User: Which surface of the phosphocarrier protein HPr does this nanobody cover?

Target: MVEKNITIANPSGLHTRPAKRIVDVARAFASEITFIKEGRDGSAKNLLKLMKLGITLGNTITVRCEGEDESAALESISAALASLSE

Starting nanobody: EVQLVESGGGLVQAGGSLRLSCAASGFTSSKLINYWYRQAPGKEREWVAAINPVGRTVYADSVKGRFTISRDNSKNTVYLQMNSLKPEDTAVYYCNVLEILPSGTLDDYWGQGTQVTVSS

Folding the sequences together gives this model.
């Protein structure tokens, strides 16, 4: 299991289009990928659960990855979050 | 400059096969996530298949068992082998590459698309 705290820097946070892109990245990995915000969590592979976390600009979340490709998953999700532009 | 060139689309009878290719150039990282997406007329673009940096492949439920994504790193080319094609597979198919950079960011590249038409 690996995890990292990430502060959301894109203007829209994880609204529909940014969230859908994150879901597509997460689904490329076998590992479980969980976003955690203020004691609530959701799978990064489920668009509705991810959007229900209410992740907005300036929020800090924990990205937790557990599985056979957990390190590559964390690296890729971290890069995707850092590169959101909208 | 990164470039993606798709090929292999065309017209095929239901039950037939096609092999799509996505030839890539200009990447500076070997940490790539390769995708195939498709977009049918009047529908949103949808994810079809992916191969991740460690070589794991994943597929949408609608194509499992029929489509195979593969990557030949020596040719910088990604393939989509499509077998047992159905009319509902008719769409423009897009190659997409995410390049994970040493900086901790990623670049997102798309091809121009190639048409696949499956007749009944």
């Amino acid at each position: 299991m690996v995890e990292k705290n990430i502060t959301i820097a894109n203007p829209s946070g994880l609204h529909t289009r940014p969230a859908k892109r994150i879901v597509d990245v997460a689904r490329a990995f076998a590992s479980e990928i969980t976003f955690i915000k203020e004691g609530r969590d959701g799978s990064a592979k489920n668009l509705l659960k991810l959007m229900k976390l209410g992740i907005t600009l300036g929020n800090t979340i924990t990205v937790r990855c557990e599985g056979e490709d957990e390190s590559a998953a964390l690296e890729s999700i971290s890069a995707a979050l850092a590169s959101l532009s909208e | 400059e990164v470039q993606l060139v798709e090929s292999g689309g065309g017209l095929v009878q239901a039950g037939g096969s096609l092999r799509l290719s996505c030839a890539a150039s200009g990447f500076t990282s070997s940490k790539l996530i390769n995708y195939w997406y498709r977009q049918a007329p009047g529908k949103e673009r949808e994810w079809v298949a992916a191969i991740n940096p460690v070589g794991r492949t994943v597929y949408a439920d609608s194509v499992k068992g029929r489509f195979t994504i593969s990557r030949d790193n020596s040719k910088n080319t990604v393939y989509l082998q499509m077998n047992s094609l159905k009319p509902e597979d008719t769409a423009v198919y897009y190659c997409n590459v995410l390049e994970i950079l040493p900086s901790g960011t990623l670049d997102d590249y798309w091809g121009q698309g190639t048409q696949v038409t499956v007749s009944s």

Model: It covers a mostly helical face, around target R21 to A30 and E68 to S83, where small hydrophobic residues and F29 lie among charged ones. Numbering is sequential along each chain, not an antibody scheme. All structures and binding effects here are computed, so they are plausible estimates rather than measurements.

User: Would mutating the binder's K to Y at position 31, V to S at 54 and I to H at 100 hurt binding?

Model: Yes, it's predicted to hurt badly. Position 31 trades a salt bridge with target E75 for hydrogen bonds to A72 and S76. Binder H100 still rests against the target, S54 makes no lasting contact, and N52, P53 and L106 lose contacts. The missing charge pair may contribute.

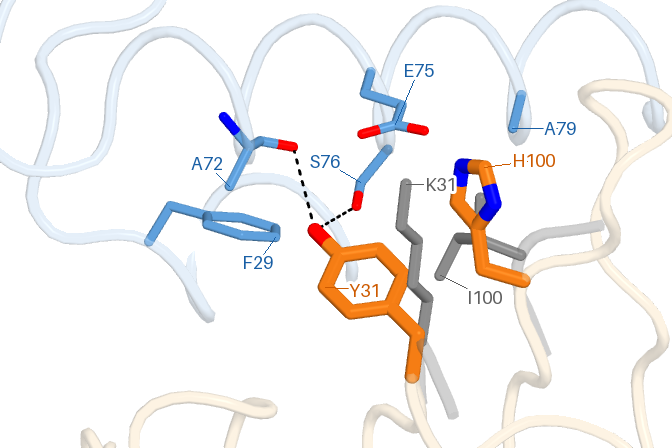
I to H at 100 and K to Y at 31 near target E75 and S76, with old side chains gray, new ones orange and target residues blue. In every panel, a dashed line is a polar contact in that particular model; some don't hold up in repeat predictions, and the text doesn't count them.

User: What do N to W at position 52, R to F at 56, V to W at 58 and T to W at 105 do to affinity?

Model: They lower predicted affinity sharply. The binder docks differently, with its new CDR2 aromatics around target R27 and its W105 unengaged. The bonds to target E68 and D69 disappear, suggesting the original fit cannot take this much bulk.

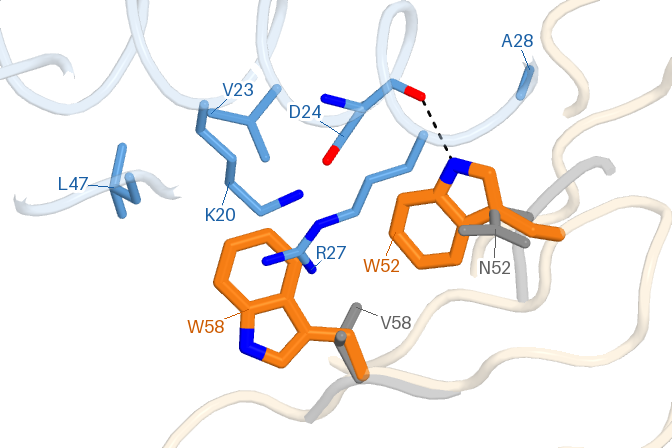
N to W at 52 and V to W at 58 near target D24 and R27, with the old binder laid onto the new pose.

User: What affinity change is expected for Y to F at position 35, N to W at 52, R to L at 56 and L to M at 98?

Model: A large predicted decrease. No reliable binding arrangement emerges, perhaps because the groups that bond to target D24, A28, E68 and D69 go together.

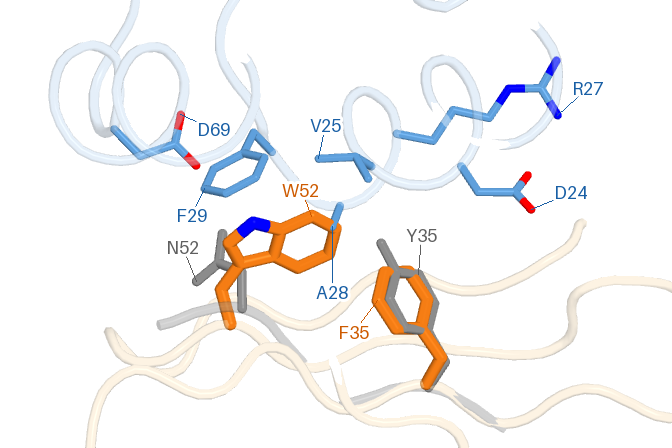
N to W at 52 and Y to F at 35, overlaid on the earlier pose near target D24 and A28.

User: Would N to Y at position 52, R to V at 56, G to W at 104 and L to W at 106 hurt?

Model: Yes, severely, by the prediction. The binder's placement becomes uncertain. Large rings may crowd target A28 and F29, where binder N52 sits, or the helix beneath binder L106.

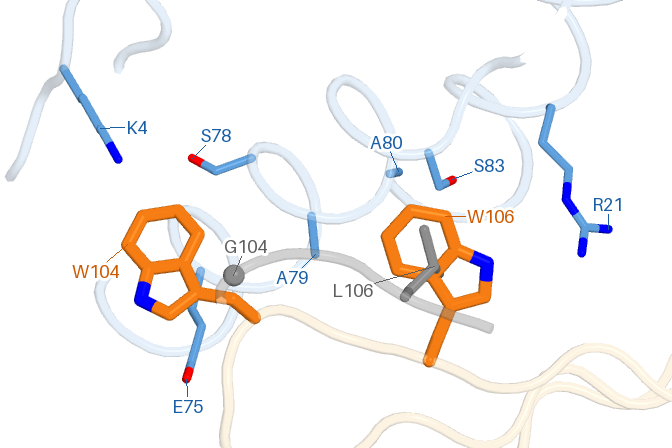
L to W at 106 and G to W at 104 near target A79 and S83.

User: What do I to K at position 33, Y to N at 35 and L to H at 106 do?

Model: They greatly lower computed affinity, leaving no dependable pose. The original side chains lie against target F29, D24 and the helix around A80, and more polar replacements probably cover these less well.

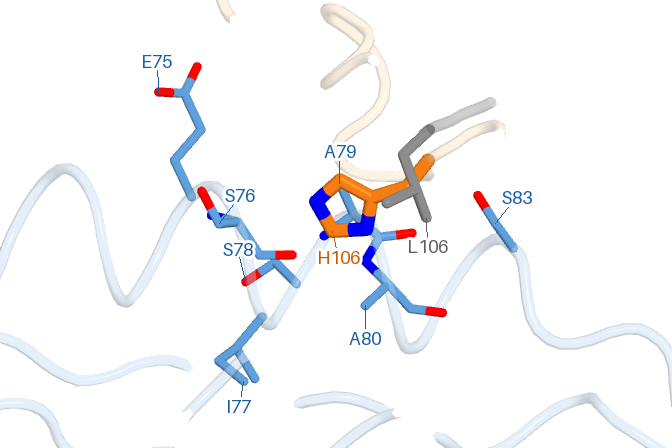
L to H at 106, overlaid on the earlier pose near target A79 and A80.

User: What change is expected from P to F at position 53, V to E at 58 and S to G at 103?

Model: An increase in predicted affinity, making this the best design so far. Binder F53 lies against target A72, whereas proline meets F29. Binder E58 keeps the contact with target A28, and position 103 stays unengaged. The ring may bury more surface, though this round doesn't isolate it.

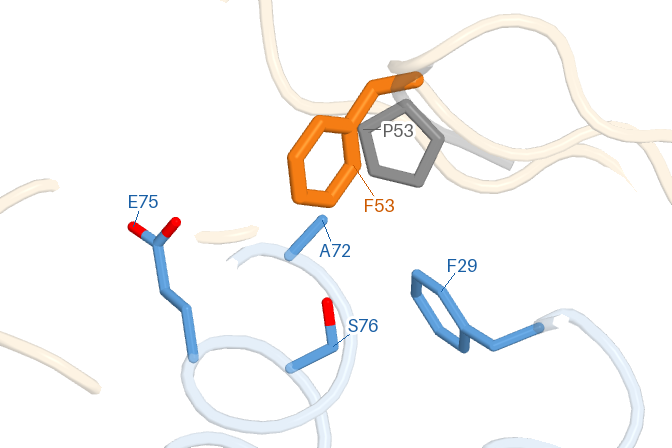
P to F at 53 near target F29 and A72.

User: Building on that, would L to Q at position 32 hurt?

Model: No, no real effect is predicted. Neither side chain holds onto the target, and the mutation is set aside.

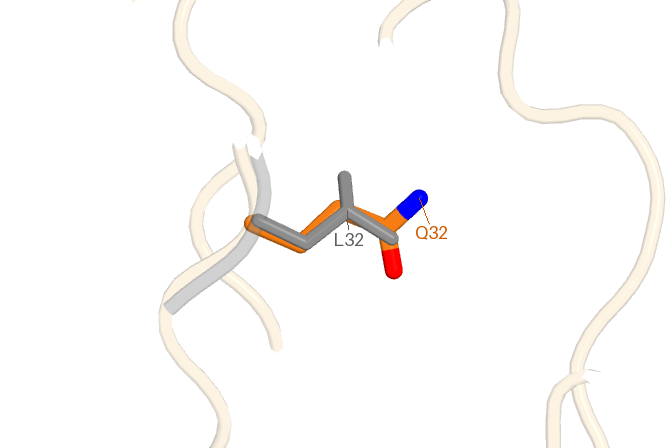
L to Q at 32, with no target residue close enough to draw.

User: What does L to Q at position 32 do alongside N to Y at 34, V to L at 54 and R to N at 56?

Model: Together they raise predicted affinity, and all carry forward. The longer binder L54 settles against target D69 and A72, while binder F53 gains target F29. Position 56 exchanges its salt bridge with target E68 for a hydrogen bond to the A28 backbone. Positions 32 and 34 stay off the interface, so the CDR2 mutations are the likelier cause.

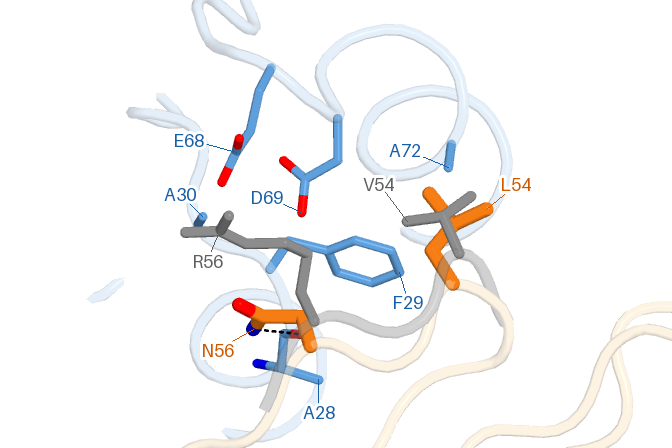
R to N at 56 and V to L at 54 near target A28, D69 and A72.

User: What change is expected for L to Q at position 106?

Model: A decrease in modelled affinity. Glutamine keeps the backbone hydrogen bond to target S83 but no longer packs against it, and CDR2 contacts rearrange. A polar amide probably suits this alanine-rich patch less than leucine.

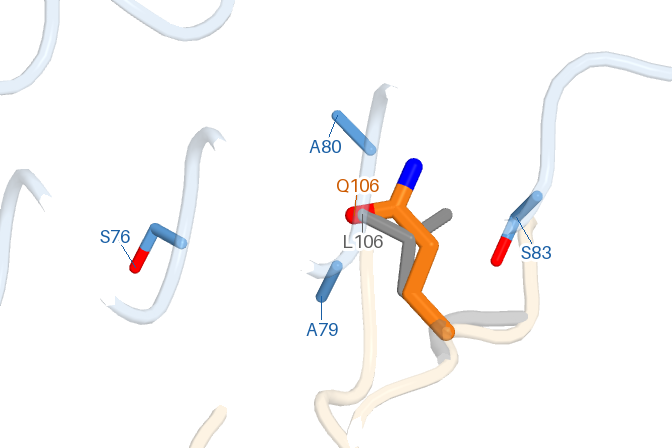
L to Q at 106 near target A79, A80 and S83.

User: Would F to L at position 53 hurt?

Model: Yes, it's predicted to hurt. The ring covers target F29 and A72, while leucine only grazes the surface. Contacts gained by binder Y35 and N52 apparently don't compensate.

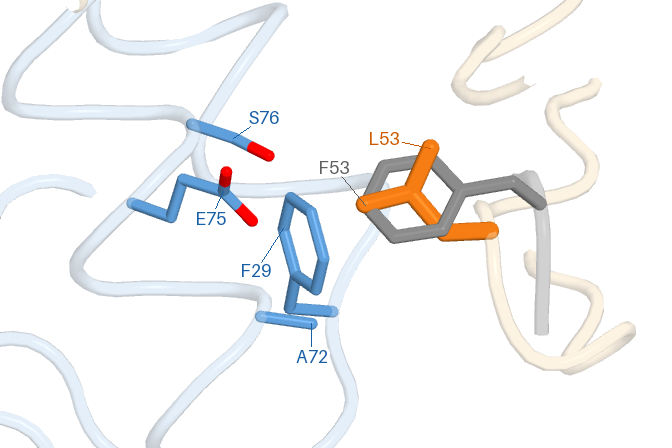
F to L at 53 near target F29 and A72.

User: What does D to E at position 108 do?

Model: Nothing meaningful; predicted affinity holds steady. Either acid forms the salt bridge with target R21, and aspartate stays.

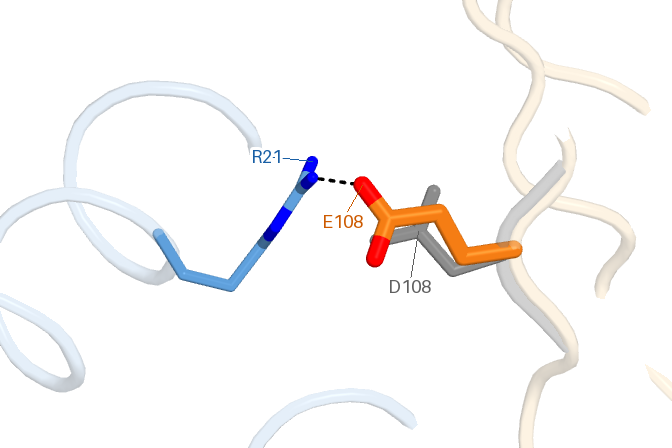
D to E at 108 beside target R21.

User: What change is expected for N to Y at position 52, F to S at 53 and N to M at 96?

Model: A steep drop in predicted affinity, with no trustworthy pose. The binder gives up its F53 ring and the amides bonding to target A28 and R21, any of which could matter.

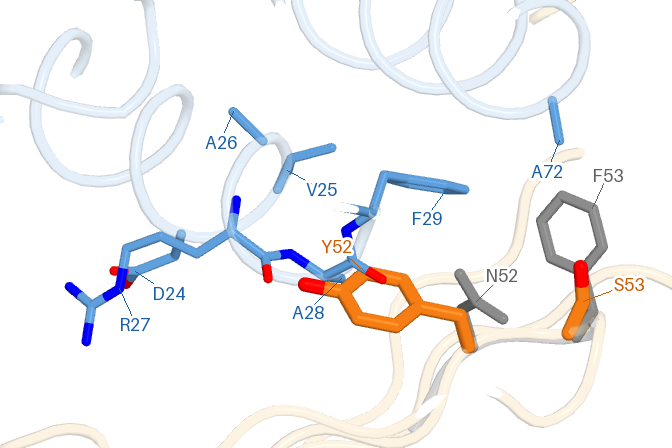
N to Y at 52 and F to S at 53, overlaid on the earlier pose near target A28 and F29.

User: Would G to W at position 104 hurt?

Model: Yes, weaker binding is predicted. Glycine only skims the helix, whereas tryptophan reaches target E75 and S78, but binder L106 loses its packing against target S83. The bulk may unseat the loop.

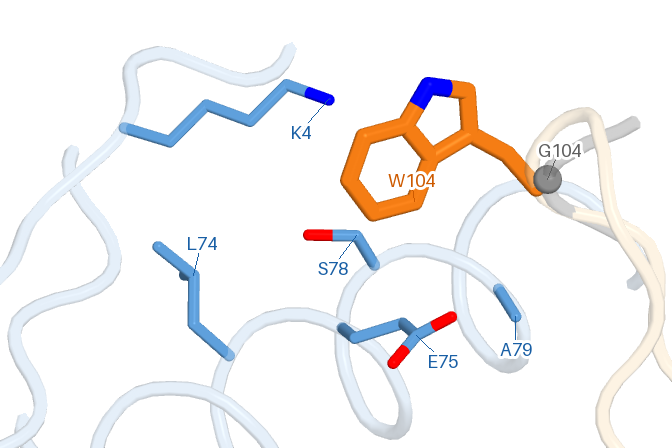
G to W at 104 near target E75 and S78.

User: What does Y to I at position 35 do?

Model: It raises predicted affinity and joins the best design so far. Isoleucine largely gives up tyrosine's hold on target D24. However, binder Y37 and W47 now press against D24, with W47 taking over the hydrogen bond to its backbone. A compact hydrophobic residue may let the framework settle closer, outweighing contacts lost at target R21, A28 and F29.

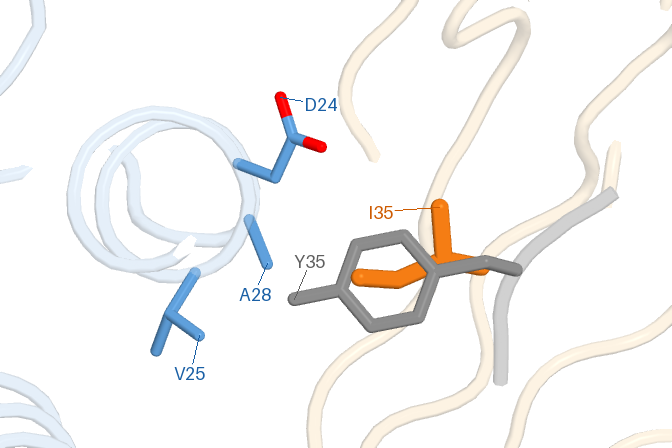
Y to I at 35 near target D24 and A28.

User: What change is expected for K to L at position 31, N to D at 56 and G to F at 104?

Model: A large fall in computed affinity. The salt bridge to target E75 goes. Binder N56, by now hydrogen-bonded to target E68 and D69, becomes an acid that D69 probably repels. Binder F104 reaches target S78, but other contacts loosen.

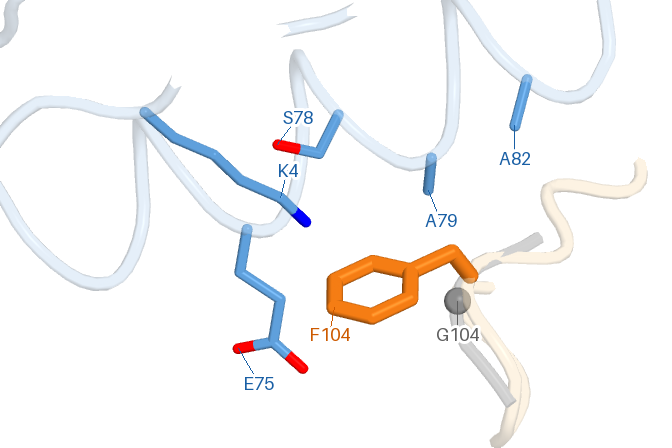
G to F at 104 near target S78 and A79.

User: Would A to D at position 50, L to G at 106 and D to E at 108 hurt?

Model: Yes, it's predicted to hurt greatly. The pose shifts, and binder G106 scarcely reaches the helix, although D50 still meets target A28. Binder E108 keeps its salt bridge and is neutral alone in an earlier round, so suspicion falls on the lost leucine or the new charge at 50.

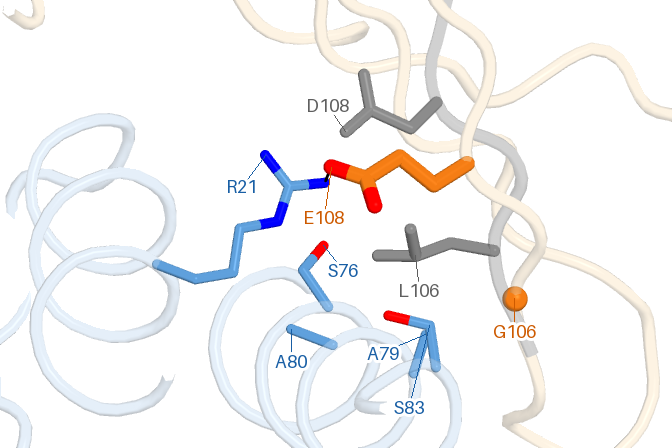
L to G at 106 and D to E at 108 near target R21, A79 and S83.

User: What does D to L at position 108 do?

Model: It lowers predicted affinity drastically, and the binder has no convincing placement. Leucine cannot pair with target R21. Since glutamate is tolerated, the negative charge appears to be what counts.

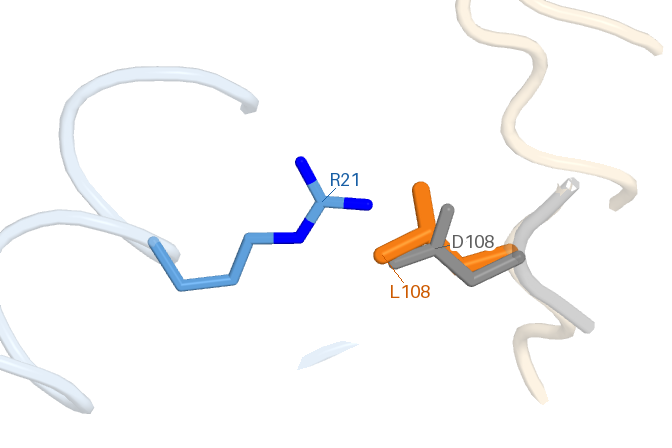
D to L at 108, overlaid on the earlier pose beside target R21.

User: What change is expected for L to Y at position 106?

Model: None to speak of in predicted affinity, so leucine stays. Tyrosine preserves the contacts with target A79, A80 and S83 and adds a hydrogen bond to R21. The contacts don't explain why that brings no gain.

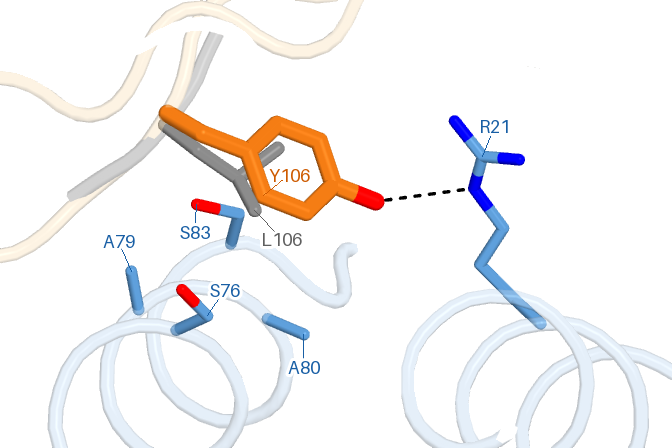
L to Y at 106 near target R21, A80 and S83.

User: Which design is best overall?

Model: The one with L to Q at position 32, N to Y at 34, Y to I at 35, P to F at 53, V to L at 54, R to N at 56, V to E at 58 and S to G at 103. It is predicted to bind far better than the start, with a confidently modelled interface.

Final nanobody: EVQLVESGGGLVQAGGSLRLSCAASGFTSSKQIYIWYRQAPGKEREWVAAINFLGNTEYADSVKGRFTISRDNSKNTVYLQMNSLKPEDTAVYYCNVLEILPGGTLDDYWGQGTQVTVSS

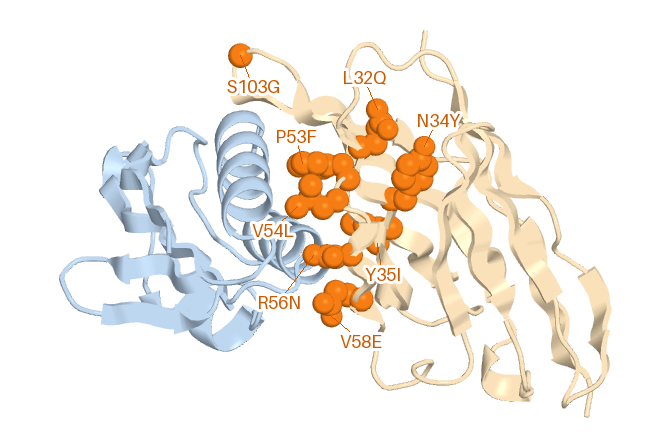
The whole final complex, with the target pale blue, the binder pale orange and mutated side chains as orange spheres.

User: What does this target want from a binder?

Model: The predictions favor an acid at binder position 108 for target R21, an aromatic ring at 53 against target A72, and leucine or tyrosine at 106 over target A79, A80 and S83. They also favor isoleucine at 35, with binder Y37 and W47 holding target D24.

Less certainly, since the evidence comes from combined mutations, they favor lysine at 31 facing target E75, leucine at 54, and asparagines at 52 and 56 along the target's acidic loop.

They disfavor losing the charge at 108, glutamine at 106 and tryptophan at 104, and probably also large rings at 52, glycine at 106 or an acid at 56.